Scientist: The target is an archaeal DUF2769 domain-containing protein: MKSIQDLNRLSPEKRKEAIADMRSKCACPSCPTYTECAAERKETTFCFYGKSLDCINREISCKCPKCPVHEEYGFRKKYYCTKGGESTAPKRL

The starting design is an 86-residue minibinder: SEAEIRRRADEVNRRSLEANQMRGNYIYLYDRIAEQAEATGSQRRAAALRAMLAEIQRRIERLNTEIDALDRIFQRLRRMHRRLNQ

Structure prediction before any mutation:
């Protein structure tokens, strides 16, 4: 199982291949919640980058739980595009 | 007290959410600008874009430091909370 925790701290050169792999597998472009605005700006991989800047404002349905990236990284959230990336999940005492 | 530990944990979670989202935004911006720097045929534009990348990377590094500090505070709160339940 892959881990996201070190990606945020890798140098740009070292993270490049992992991010390219995630972008190639991302299911968001085929998701009903995804918009033409997001496509024009090439926004994807919201699970890593975080929520859409201003292109996705409604939650219709979510394909993230069945996305290869979601499975490979053991992610637990959905609707990253509107709610924020996996790293923004609150910690529990 | 239990209530105070939970109040502080909520505050740390709020700050961590904000910092993590901001870091993600900067990494996204970094990657977008890096693509532009690779695609341009202009040496002057590429140099300007690389200067922007260096600044963004410094901001990411400061956010990593802040997030690490918040994580340490949360772990202390976890230990305090665990002791109350013994």
């Amino acid at each position: 199982m892959k881990s996201i925790q070190d990606l945020n701290r890798l140098s740009p050169e070292k993270r490049k291949e992992a991010i390219a792999d995630m972008r190639s597998k991302c299911a968001c472009p085929s998701c009903p919640t995804y918009t033409e605005c997001a496509a024009e700006r090439k926004e994807t991989t919201f699970c890593f980058y975080g929520k859409s800047l201003d292109c996705i404002n409604r939650e219709i349905s979510c394909k993230c739980p069945k996305c290869p990236v979601h499975e490979e990284y053991g992610f637990r959230k959905k609707y990253y595009c509107t709610k924020g990336g996996e790293s923004t999940a609150p910690k529990r005492l | 007290s239990e209530a105070e530990i939970r109040r502080r944990a909520d505050e740390v979670n709020r700050r961590s959410l904000e910092a993590n989202q901001m870091r993600g935004n900067y990494i996204y911006l970094y990657d977008r600008i890096a693509e532009q720097a690779e695609a341009t045929g202009s040496q002057r534009r590429a140099a300007a874009l690389r200067a922007m990348l260096a600044e963004i990377q410094r901001r990411i590094e400061r956010l990593n430091t802040e997030i690490d500090a918040l994580d340490r505070i949360f772990q202390r709160l976890r230990r305090m909370h665990r002791r109350l339940n013994q």

Where do they meet?

Colleague: The binder's first helix runs past the target's C-terminal loop, P90 to L93, then S87 and T88, then the aromatic pair F48 and Y49. Its second helix also reaches that loop, along with target R9 and P12. The site is rich in lysine and arginine. All structures and binding effects here come from computation, not measurement.

Scientist: The first step makes two swaps in the binder's first helix, L17Y and R32L. L17 only grazes target T88, as R32 does target R41. Would you call the result a stronger or weaker binder?

Colleague: Stronger, by prediction, so it becomes the running best. Y17 rests against T88 and hydrogen-bonds to the backbone of target K83, while L32 has no lasting contact. Tyrosine's reach and hydroxyl may help, but the swaps arrive together, so neither can claim the gain.

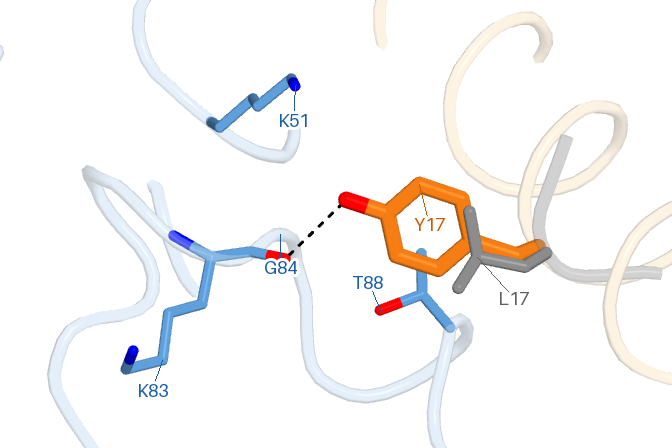
L17Y is shown near target K83 and T88, with the old side chain gray, the new one orange and target residues blue. In every panel, a dashed line is a polar contact in that particular model; only those that persist from model to model count as bonds in the text.

Scientist: Next, L32R restores arginine where leucine has no partner, and H81Y replaces a second-helix histidine lying against target L93. How does binding shift, if at all?

Colleague: Predicted binding doesn't shift, and neither swap is kept. Y81 still meets L93, and R32 touches target K42 despite their like charges. This hints that Y17 mattered more than L32, though H81Y clouds the comparison.

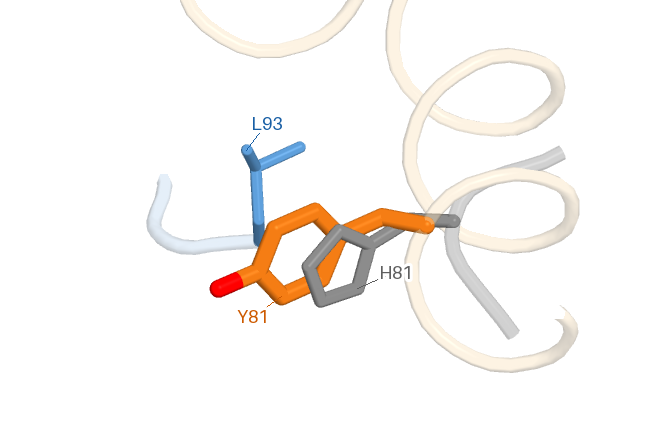
H81Y is shown beside target L93.

Scientist: Binder N13 touches target P90 and hydrogen-bonds to the K91 backbone, while I60, in the second helix, brushes target R15. After N13I and I60Q, does binding go down?

Colleague: No, it stays level in the model, and the running best stands. I13 lies against P90 and K91 without the hydrogen bond, and Q60 still only brushes R15. Binder N25 gains hydrogen bonds to the target backbone as binder N20 and Q57 lose theirs to the target, so the changes may cancel.

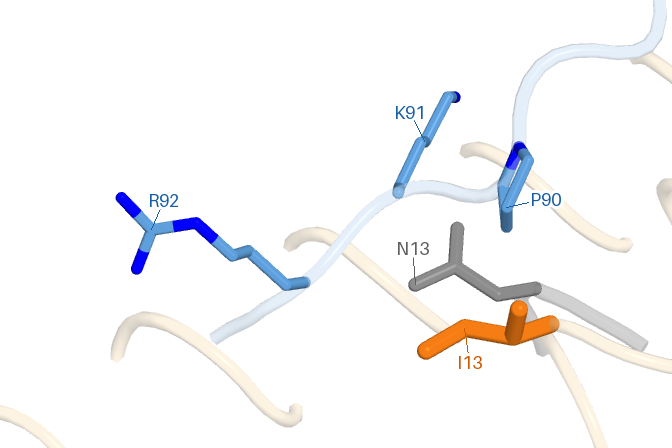
N13I is shown with target P90, K91 and R92.

Scientist: R6, early in the first helix, leans on target L93. Could R6V cost the binder some grip?

Colleague: No, the predicted grip stays as before, and the swap is set aside. Valine hardly reaches L93, and binder I5 loses it too, suggesting that this edge contributes little.

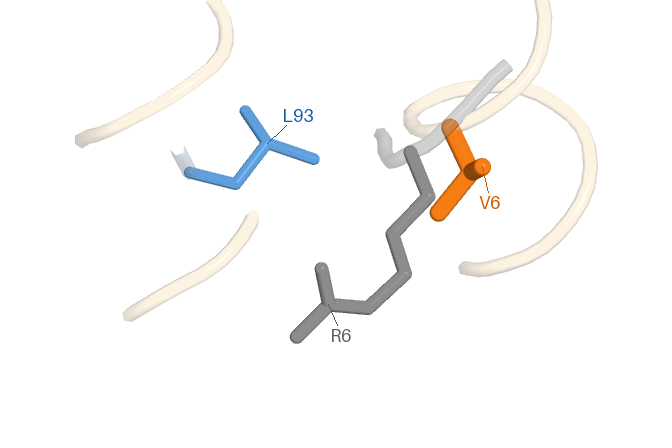
R6V is shown near target L93.

Scientist: F74, in the second helix, lies across target K91, R92 and L93. What's F74Q likely to do to binding?

Colleague: Likely nothing, the prediction says, so F74 stays. Glutamine holds only K91, so the ring's wider coverage seems dispensable.

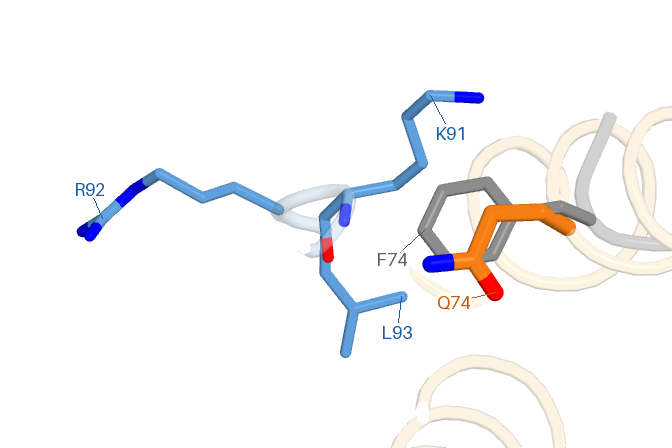
F74Q is shown with target K91, R92 and L93.

Scientist: Y28, in the first helix, sits against target Y49 and hydrogen-bonds to the backbone of target R41. How does Y28S affect the thermodynamic favourability of binding?

Colleague: It is computed to be unaffected, and serine isn't adopted. S28 still touches Y49 but loses the hydrogen bond, which apparently brings little net benefit.

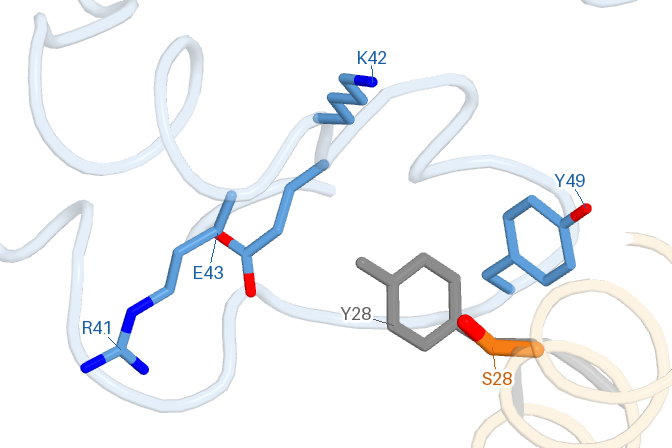
Y28S is shown among target R41, K42, E43 and Y49.

Scientist: If that same tyrosine lost only its hydroxyl, through Y28F, would the binder be stronger or weaker?

Colleague: Stronger, as modelled, and F28 joins the running best. The ring nestles against target K42, E43 and Y49. Binder L32 now reaches K42, and binder E35 forms a salt bridge with the target's R23. Perhaps a ring freed from its hydrogen bond settles better against the nonpolar parts of those side chains, which serine is too small to cover.

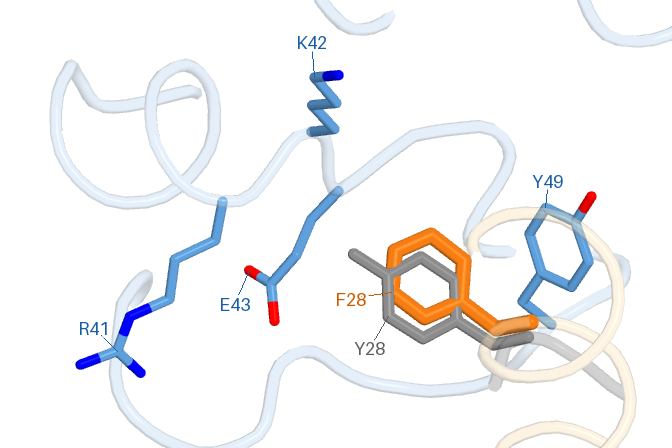
Y28F is shown among target R41, K42, E43 and Y49.

Scientist: Now Y17F removes the hydroxyl from the tyrosine bonded to target K83, and F28Y returns one to the ring against target K42, E43 and Y49. Does binding shift?

Colleague: It shifts downward in the prediction, so Y17 and F28 remain. F17 keeps target T88 but loses the K83 bond. Y28 regains its bond to target R41 but leaves K42, and the new contacts of binder L32 and E35 vanish. Undoing the previous step could explain this, so the cost of Y17F alone is unknown.

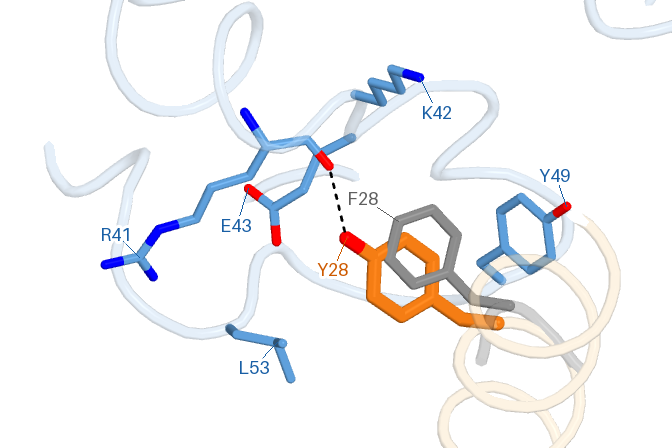
F28Y is shown with target R41, K42, E43 and Y49.

Scientist: The binder's own R23, midway along the first helix, presses on target N8, close to the like charge of target R9. Does binding go down after R23N?

Colleague: Yes, predicted binding falls sharply, and arginine stays. Asparagine scarcely reaches N8, and binder N20 loses its hydrogen bond to the backbone of target S87. Those losses may contribute, but they don't clearly explain so large a drop.

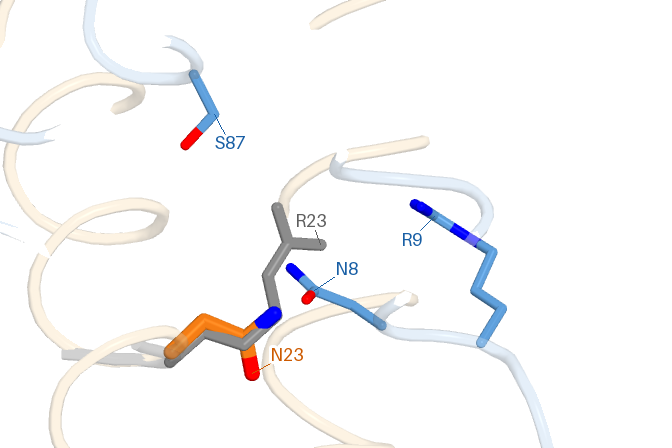
R23N is shown with target N8, R9 and S87.

Scientist: E35, in the first helix, makes that salt bridge with the target's R23. Could E35S loosen the grip?

Colleague: No, the modelled grip holds, and the running best is unchanged. Serine finds no stable partner. The bridge may be worth little, as is common when water competes for the charges.

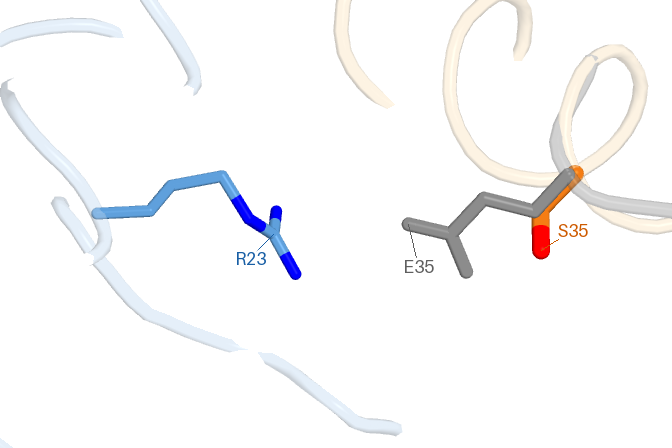
E35S is shown near the target's R23.

Scientist: In the same helix, N25 skims target Y49, K51 and L53, and Y30 rests on target P12. What are N25V and Y30W likely to do together?

Colleague: Nothing much is expected, and neither carries forward. V25 remains marginal, while W30 spans P12 and target K16. Binder A34 also meets K16, but binder E38 loses its salt bridge to it, possibly an even trade.

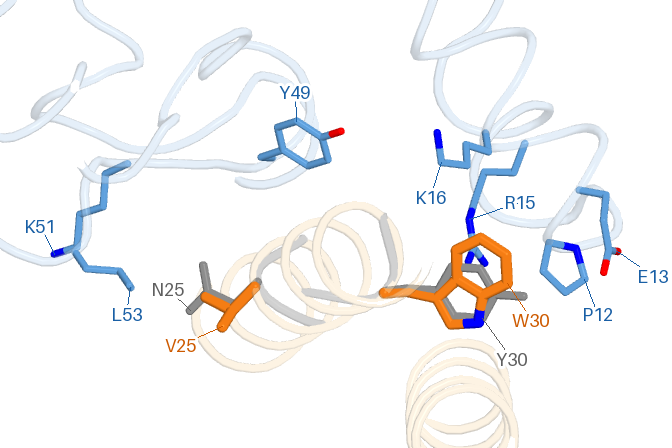
Y30W and N25V are shown with target P12, K16, Y49 and L53.

Scientist: Back at binder R23, beside target N8 and R9, how does R23M affect the favourability of binding?

Colleague: It goes down steeply in the prediction, so R23 is retained. Methionine still contacts N8 and removes the like-charge pairing, so the contacts don't explain the loss. Touching N8 is evidently not enough.

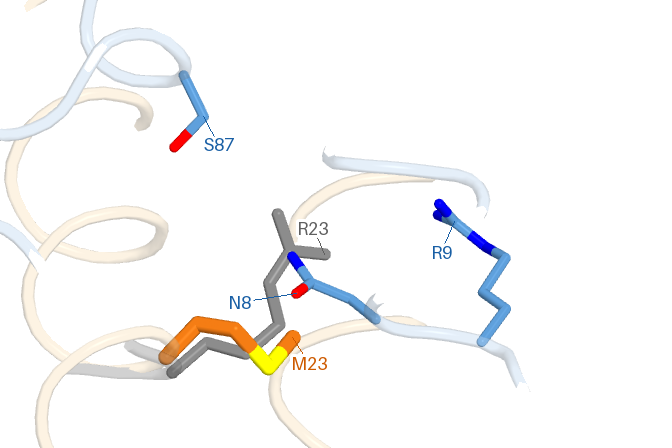
R23M is shown with target N8, R9 and S87.

Scientist: Binder E38 pairs with target K16, and F74 covers target K91 to L93. With E38G and F74I, would you call the binder stronger or weaker?

Colleague: Neither; it is predicted to be comparable, and both swaps are dropped. The salt bridges from binder E38 and E35 disappear, and I74 touches only K91. Again, these bridges and the ring look optional.

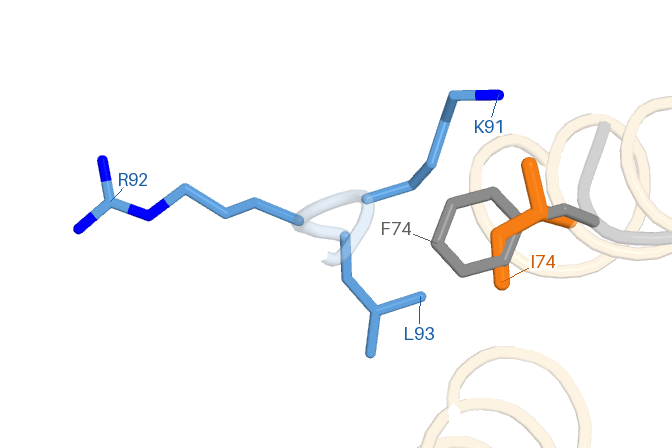
F74I is shown with target K91, R92 and L93.

Scientist: N25F puts a ring where asparagine only skims target Y49, K51 and L53. How does binding shift, if at all?

Colleague: There is no computed shift, so N25 stays. Phenylalanine settles on L53, but that contact may be too peripheral to matter.

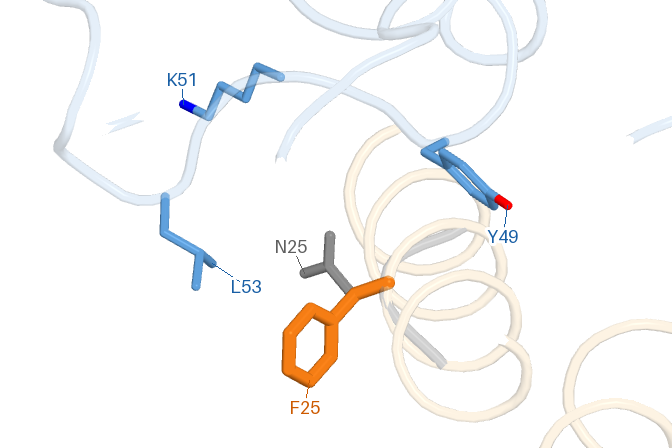
N25F is shown with target Y49, K51 and L53.

Scientist: I27, in the first helix, sits against target R15, F48 and Y49. Could I27F cost some grip?

Colleague: No, the predicted grip tightens, and F27 enters the running best. It keeps those partners and reaches target N8, while binder N64 comes against target R9. The larger ring probably fills the space better, and its flat face suits aromatic and arginine neighbours.

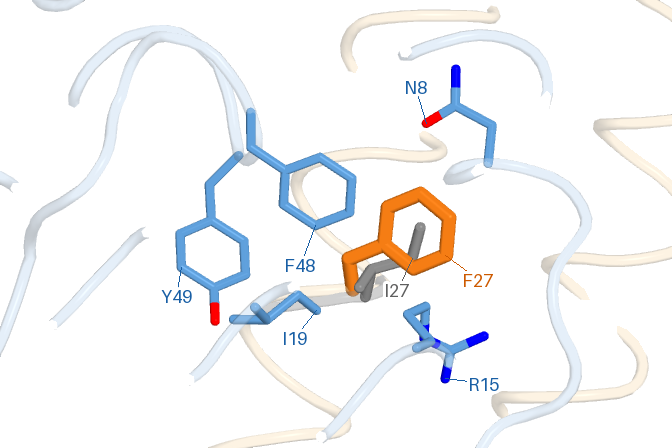
I27F is shown among target N8, R15, F48 and Y49.

Scientist: R23E reverses the charge of the binder arginine touching target N8, near R9. How is the favourability of binding affected?

Colleague: It is unaffected in the model, and R23 stays. Glutamate makes only glancing contact with N8. Both charged residues are tolerated where neutral asparagine and methionine fare far worse, but the contacts don't show why.

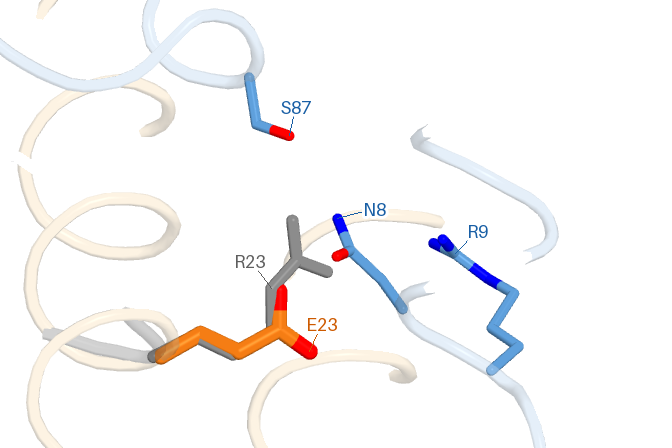
R23E is shown with target N8, R9 and S87.

Scientist: Which design is best overall?

Colleague: The one carrying L17Y, I27F, Y28F and R32L. It is predicted to bind far better than the start, with a confidently modelled interface: SEAEIRRRADEVNRRSYEANQMRGNYFFLYDLIAEQAEATGSQRRAAALRAMLAEIQRRIERLNTEIDALDRIFQRLRRMHRRLNQ

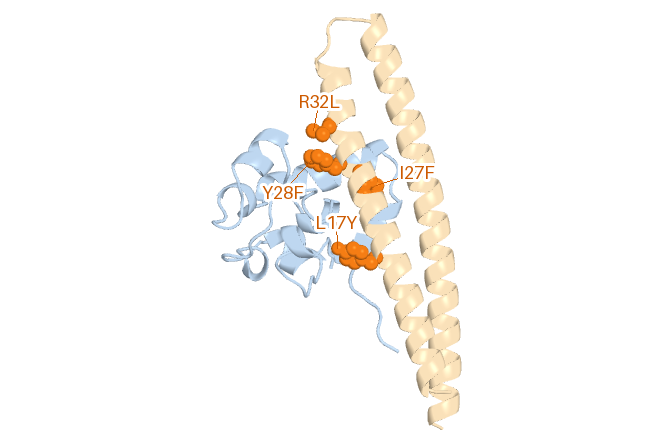
The whole complex is shown with the target pale blue, the binder pale orange and the side chains changed from the start as orange spheres.

Scientist: So what does this target want from a binder?

Colleague: The predictions favour phenylalanine at binder positions 27 and 28, around target Y49, with one ring reaching R15 and F48 and the other K42 and E43. They also favour Y17, bonded to the target's K83 backbone, together with L32, though their separate shares are unresolved. Position 23 is best left as arginine, with glutamate comparable. Avoid asparagine or methionine there, and prefer the plain ring to tyrosine at 28.

Swaps at binder positions 6, 25, 35, 38 and 74 make little predicted difference, so an extra contact is no guarantee of a gain. Binder D31 hydrogen-bonds to target Y49, and D68 and D71 pair with target R9 and K91. Those acids suit this basic site, but no step tests them.